Researcher: The target is thiamine phosphate synthase from Helicobacter, an enzyme of vitamin B1 synthesis, and the design is a 92-residue minibinder.

Target sequence: MKRHIKSYLISDPNLYPKEQKEFCSFYSKILDTYQIDFACYRDKSGQYNLKLLETFLKLNAKYKIPSLINSDYDLAFRLGFDGLHCNSLQIDLIPQAKAKNLLVFFSAHNENELKEAFKKGADAITFSPIFHSPNKGEPLGVEELERIVKNNPHINIIALGGIVSKEQIQKISHIPLFAYASIRYFVS

Starting binder: MSEEDEIADLLARSLAMIRHIYADPEGPFSPEAMREARQRLVGRVRDRFGEEIAAELDRELRRRVPEDLPEGALGFRELERVVEDWLAARRR

The two are predicted to dock like this:
């Protein structure tokens, strides 16, 4: 039996409306259009708008989608997110978040980070960037992704970086990934 | 939203999480996987709604999806059914 690759939506405040009513309409349309298995609210500024976070959580609950927040452990627990997506500098937060029964994802950029995050208890780990992404270094590519997944068969690995089309998703569909993740694919 | 609706929403999201994290949700859980799945459900209820409600769920889960059954006996579907039945019983 083959596992179906899961989808992981990551928001971006530069692509999503900043006003609550517009955000609600915009995000609802995404949830109606795409099959989404996990969703992360991400704002790299770290300055989260609580009304938008609450709207995000409410909509995800309606669609039975687990909700993660990027980097902010306190808000994850305080607002009742299902999980925390730890950035590459937050590996020591993984055990703390797990102790609070949160789903824990982690951003890895190399195999050593991926293995370390798994040992710390991460439930799934993004490996990025797979394809070209503006202002990022060289993409790792499909061949390297396949090697990493083959070398780490017990780790739930999420492909991330430059995934903006069904063609790119198809290029990785033969790899036994836990999921693919994207910002722009879901807003195009 | 009522407390019962909030409990149901939390458990629905927790079940979605479990369905995705563990191997084959249509296949059997190992004893370790079942223990971890029950811990996630009960622990999240305890953290949000307190020990009394969590203990009630834990007792029902241990009764209907015990972790010490033979390999191949129980998996995600049985776990999901117990939670759904428990939620329904609470609303009566």
């Amino acid at each position: 039996m083959k596992r179906h690759i899961k989808s992981y939506l990551i928001s971006d405040p530069n692509l999503y409306p900043k006003e609550q009513k517009e955000f609600c309409s915009f995000y609802s349309k995404i949830l109606d259009t795409y099959q989404i298995d996990f969703a992360c609210y991400r704002d790299k500024s770290g300055q989260y708008n609580l009304k938008l976070l609450e709207t995000f959580l409410k909509l995800n609950a309606k669609y039975k989608i687990p909700s993660l927040i990027n980097s902010d452990y306190d808000l994850a627990f305080r607002l009742g997110f299902d999980g925390l997506h730890c950035n590459s500098l937050q590996i020591d937060l993984i055990p703390q978040a797990k102790a609070k029964n949160l789903l824990v994802f982690f951003s890895a950029h190399n195999e050593n980070e991926l293995k370390e995050a798994f040992k710390k208890g991460a439930d799934a780990i993004t490996f990025s960037p797979i394809f070209h992404s503006p202002n990022k270094g060289e993409p790792l590519g499909v061949e390297e992704l396949e090697r990493i997944v083959k070398n780490n068969p017990h780790i739930n690995i999420i492909a991330l970086g430059g995934i903006v089309s069904k063609e790119q998703i198809q290029k990785i569909s033969h790899i036994p990934l836990f999921a693919y993740a994207s910002i722009r694919y879901f807003v195009s | 939203m009522s407390e019962e609706d909030e409990i149901a929403d939390l458990l629905a999201r927790s079940l979605a999480m479990i369905r995705h994290i563990y191997a084959d949700p249509e296949g059997p859980f190992s004893p370790e996987a079942m223990r971890e799945a029950r811990q996630r459900l009960v622990g999240r209820v305890r953290d949000r709604f307190g020990e009394e409600i969590a203990a009630e769920l834990d007792r029902e889960l241990r009764r209907r999806v015990p972790e010490d059954l033979p390999e191949g006996a129980l998996g995600f579907r049985e776990l999901e059914r117990v939670v759904e039945d428990w939620l329904a019983a609470r609303r009566r």

What is the site like?

Modeller: The binder's first two helices cover a hydrophobic patch, including target Phe38, Pro66, Leu103 and Phe178, bordered by charged residues such as Asp82, Lys98 and Asp123. All structures and binding effects here are computed, and none is an experimental observation.

Researcher: What does M17L/Y22W do in the first helix? Binder Met17 rests on target Pro66 and Leu103, while Tyr22 has no steady contact.

Modeller: It ranks worse. Leu17 loses target Pro66, and Trp22 only grazes Lys98 and Asp123. Branched leucine may fit poorly, but either swap could be responsible.

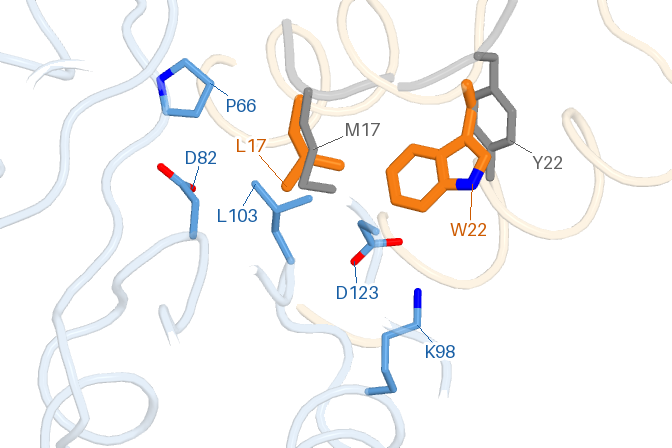
M17L/Y22W near target Pro66 and Leu103, with old side chains gray, new ones orange and target residues blue. In every panel, a dashed line is a polar contact in that particular model; the description keeps to bonds found in a majority of the models.

Researcher: And A12T/E26Q? Binder Ala12 brushes target Lys64, and Glu26, in a loop, brushes Met1.

Modeller: Predicted binding is essentially unchanged. Thr12 finds no steady partner and Gln26 skims target Pro153, so both seem peripheral. The starting design remains the parent sequence.

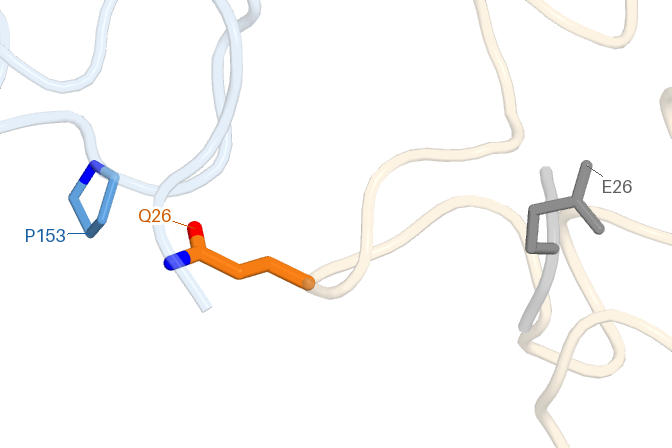
E26Q near target Pro153, with the old binder laid onto the new pose.

Researcher: What about M17A/A23Q? Met17 again lies against target Pro66 and Leu103, and the binder's loop residue Ala23 grazes Arg3.

Modeller: The predicted effect is positive, and this becomes the parent sequence. Ala17 keeps both contacts, while Gln23 only brushes the target. Binder Arg44 gains a hydrogen bond to the target's Phe81 backbone. A smaller residue at 17 may let the helices settle closer, though this step doesn't separate the swaps.

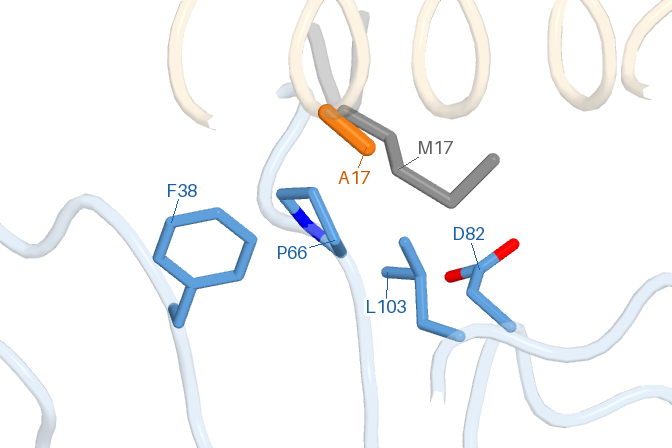
M17A near target Pro66 and Leu103.

Researcher: In the second helix, binder Gly43 just reaches target Asn101. How does G43E fare?

Modeller: It is less likely to bind, by the model. Glu43 lies against Asn101, but binder His20 loses target Phe178, and Ile21 loses Asp123 and Asn156. The added contact seems to cost the first helix some of its fit.

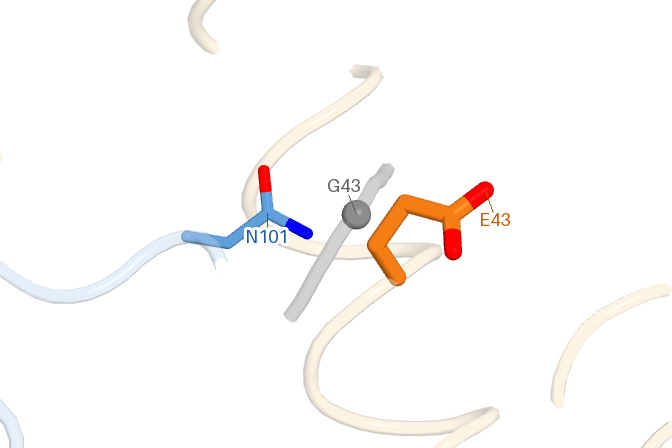
G43E beside target Asn101.

Researcher: E36K reverses a charge in the same helix. Binder Glu36 forms a salt bridge with target Lys98 but also sits near Asp123.

Modeller: Predicted binding is weaker. Lys36 makes no steady contact, so the bridge probably matters more than relieving repulsion from Asp123.

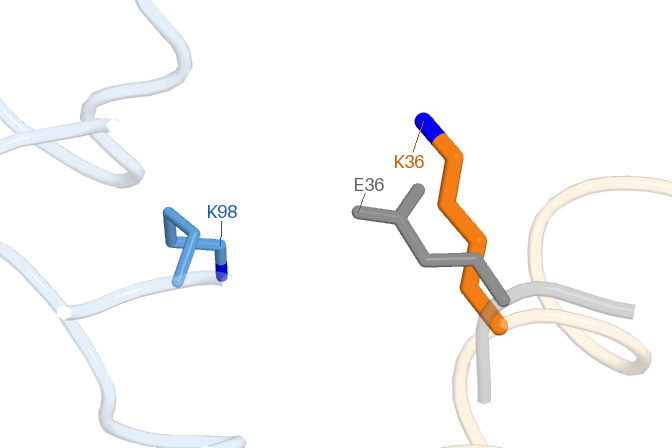
E36K near target Lys98.

Researcher: Binder Arg40 has the opposite arrangement, bridging to target Asp123 with Lys98 close by. What about R40V?

Modeller: That ranks far worse. Val40 merely grazes target Asn101, and binder Arg44 loses its bond to the Phe81 backbone. Valine has neither the reach nor the charge to suit this polar edge, which may explain the drop.

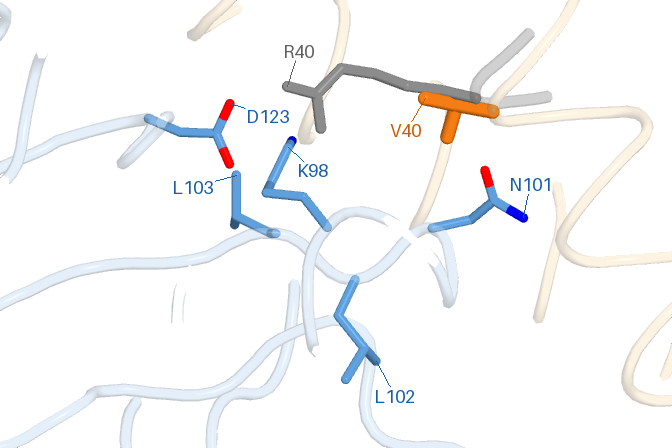
R40V near target Lys98, Asn101 and Asp123.

Researcher: Back in the first helix, binder Ile21 touches target Leu103 and Asp123, and its backbone hydrogen-bonds to Asn156. What does I21L do?

Modeller: It is superior by the score and becomes the parent sequence. Leu21 lies against target Asp123 and Phe178. Leucine branches farther from the backbone, which may help it reach the aromatic ring, and it generally suits helices better.

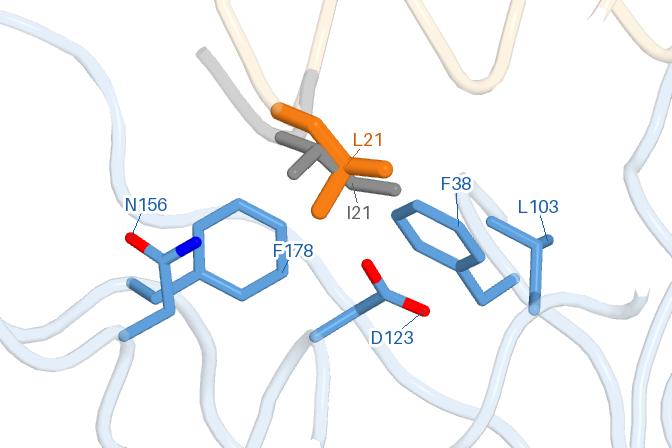
I21L among target Leu103, Asp123 and Phe178.

Researcher: How about A16M/R44E? Binder Ala16 sits on target Pro66, while Arg44 bonds to the Phe81 backbone and touches Asn101.

Modeller: The predicted effect is strongly negative, and no reliable binding arrangement emerges. Methionine might crowd Pro66, and glutamate cannot donate arginine's hydrogen bond, but the two effects can't be separated.

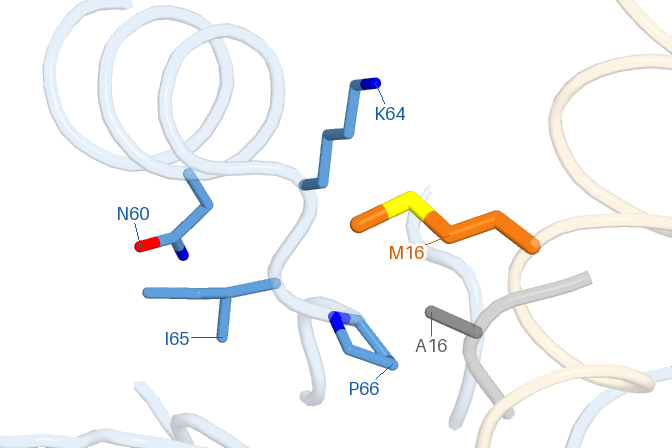
A16M near target Lys64 and Pro66.

Researcher: And D9W/L21V? In the first helix, binder Asp9 brushes target Ala61, and Leu21 contacts Asp123 and Phe178.

Modeller: Predicted binding is much weaker. Trp9 does rest on Ala61, but Val21 only skims its target neighbours, and binder Ala12 and Arg13 lose target Lys64. Valine may be too short, or tryptophan may displace the helix.

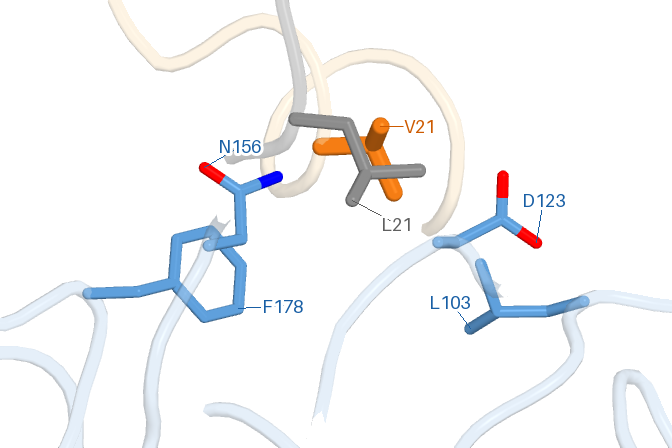
L21V near target Asp123 and Phe178.

Researcher: L21S/R40A changes both helices, replacing Leu21's contacts with target Asp123 and Phe178, and Arg40's bridge to Asp123. What happens?

Modeller: By the model, it is far less likely to bind, and its placement is uncertain. Removing hydrophobic packing and a salt bridge together plausibly leaves too little grip, though neither swap is isolated.

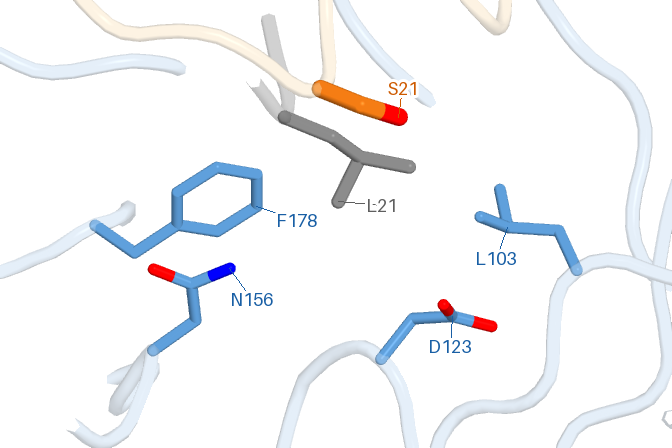
L21S near target Asp123 and Phe178.

Researcher: What of D47N, in the second helix? Binder Asp47 touches target Phe77 and hydrogen-bonds to Asn101.

Modeller: It ranks about level and isn't carried forward. Asn47 keeps Phe77 and bonds to the target's Lys100 backbone instead, suggesting that polarity suffices here without charge.

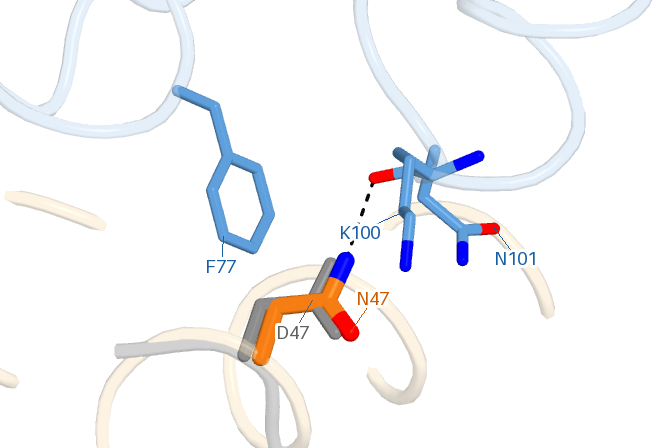
D47N among target Phe77, Lys100 and Asn101.

Researcher: Consider A17L/H20F. Binder Ala17 touches target Pro66 and Leu103, and His20, a helical turn away, contacts Lys6, Asp37, Phe38 and Phe178.

Modeller: The pair is far inferior by the score. Leu17 loses target Leu103, while Phe20 gains Pro66 but loses Asp37 and Phe178. Extra bulk at 17 or lost polarity at 20 could each contribute.

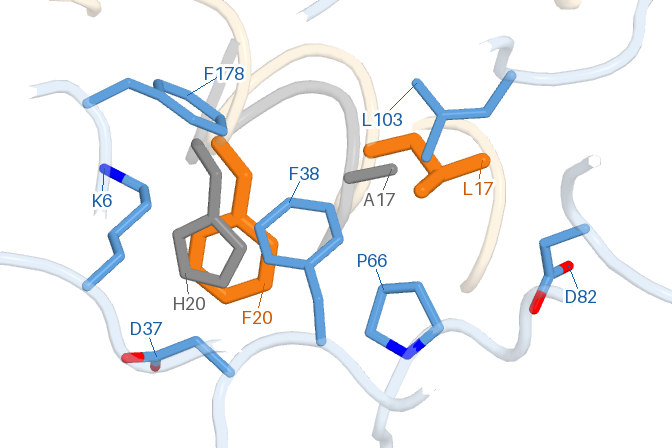
A17L/H20F near target Asp37, Phe38, Pro66 and Leu103.

Researcher: What if only His20, with those same four partners, changes, as in H20M?

Modeller: The predicted effect is sharply negative. Met20 keeps target Lys6, Asp37 and Phe38 but loses Phe178. Histidine's polar ring probably suits this mix of charged and aromatic neighbours in a way neither methionine nor phenylalanine does.

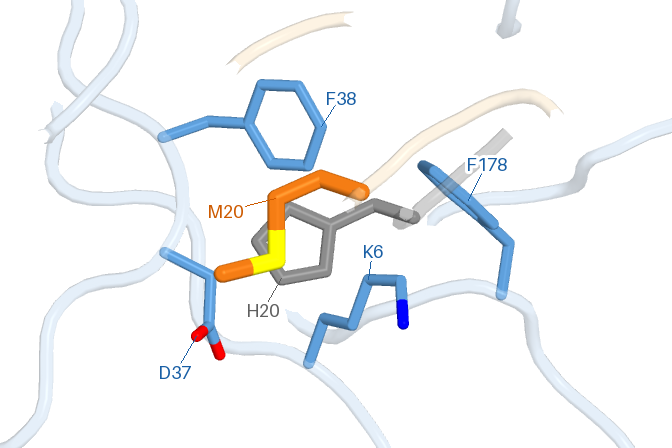
H20M among target Lys6, Asp37, Phe38 and Phe178.

Researcher: Q23A restores the original loop residue. In the parent sequence, Gln23 has no steady target contact. Does it matter?

Modeller: The predicted effect is neutral, and the parent sequence keeps Gln23. Ala23 just brushes target Arg3. This suggests that the earlier gain from M17A/A23Q comes mainly from Ala17.

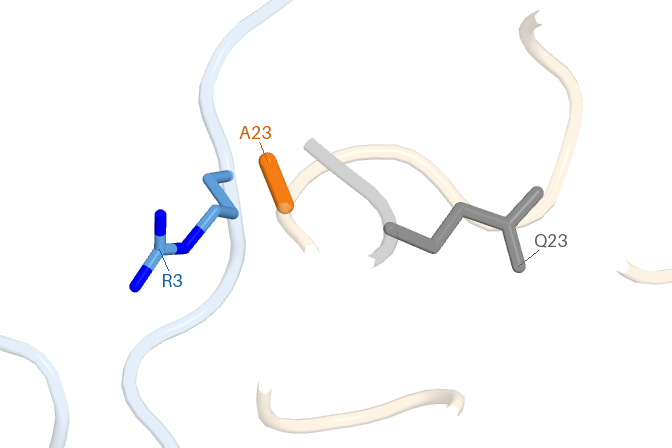
Q23A near target Arg3.

Researcher: What does R44Y do? Binder Arg44 hydrogen-bonds to the target's Phe81 backbone and lies against Asn101.

Modeller: It ranks much worse. Tyr44 keeps Asn101 but loses the bond, and binder Ala17 slips off target Leu103. Arginine's long, flexible hydrogen-bond donor seems hard to replace, which also fits the R44E result.

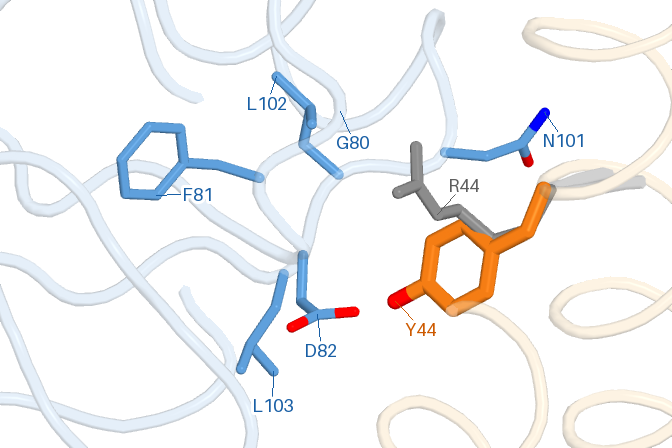
R44Y near target Phe81 and Asn101.

Researcher: And R40K/G43L? Binder Arg40 bridges to target Asp123, and Gly43 grazes Asn101.

Modeller: Predicted binding is about the same, so the parent sequence stays. Lys40 loses the bridge and only brushes target Asn101 and Leu103, while Leu43 rests on Asn101. The bridge therefore isn't indispensable: retaining positive charge may suffice, or leucine may compensate. Since leucine is tolerated here, size alone probably doesn't explain the G43E result.

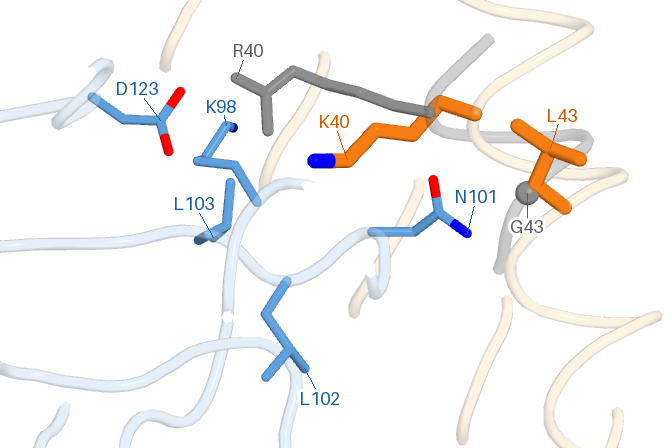
R40K/G43L near target Asn101, Leu103 and Asp123.

Researcher: Which design is best overall?

Modeller: The one carrying M17A/I21L/A23Q. It ranks far better than the start, with a confidently predicted interface.

Final binder: MSEEDEIADLLARSLAAIRHLYQDPEGPFSPEAMREARQRLVGRVRDRFGEEIAAELDRELRRRVPEDLPEGALGFRELERVVEDWLAARRR

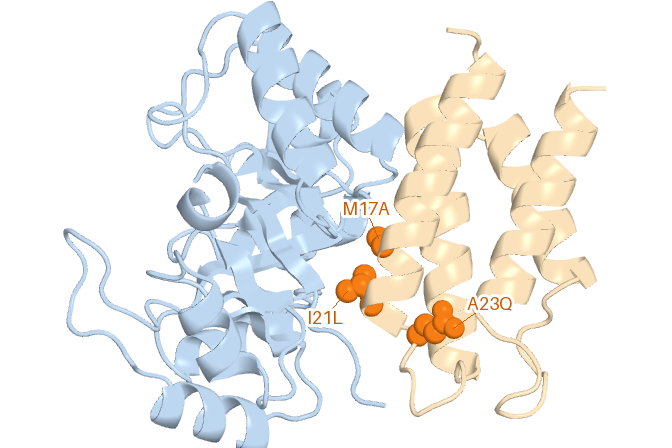
The final complex, with the target pale blue, the binder pale orange and side chains that differ from the start as orange spheres.

Researcher: So what does this target want from a binder?

Modeller: On the first helix, the predictions favor a small alanine at 17 against target Pro66 and Leu103, histidine at 20 among Lys6, Asp37, Phe38 and Phe178, and leucine at 21 reaching Phe178. Binder Ala16 also sits on target Pro66, and Arg13 bridges to Asp82, though no step varies Arg13.

On the second helix, they favor an acid at 36 facing target Lys98, a long basic side chain at 40 near Asp123, and arginine at 44 bonding to the Phe81 backbone. Binder position 47 accepts aspartate or asparagine, and the unvaried Arg48 bonds to the backbone of target Phe77 and Arg78.

They argue against hydrophobic replacements for binder His20, lysine at 36, valine at 40, glutamate at 43 and tyrosine at 44. Enlarging 16 or 17 and shortening 21 also look risky, though that evidence comes only from paired swaps.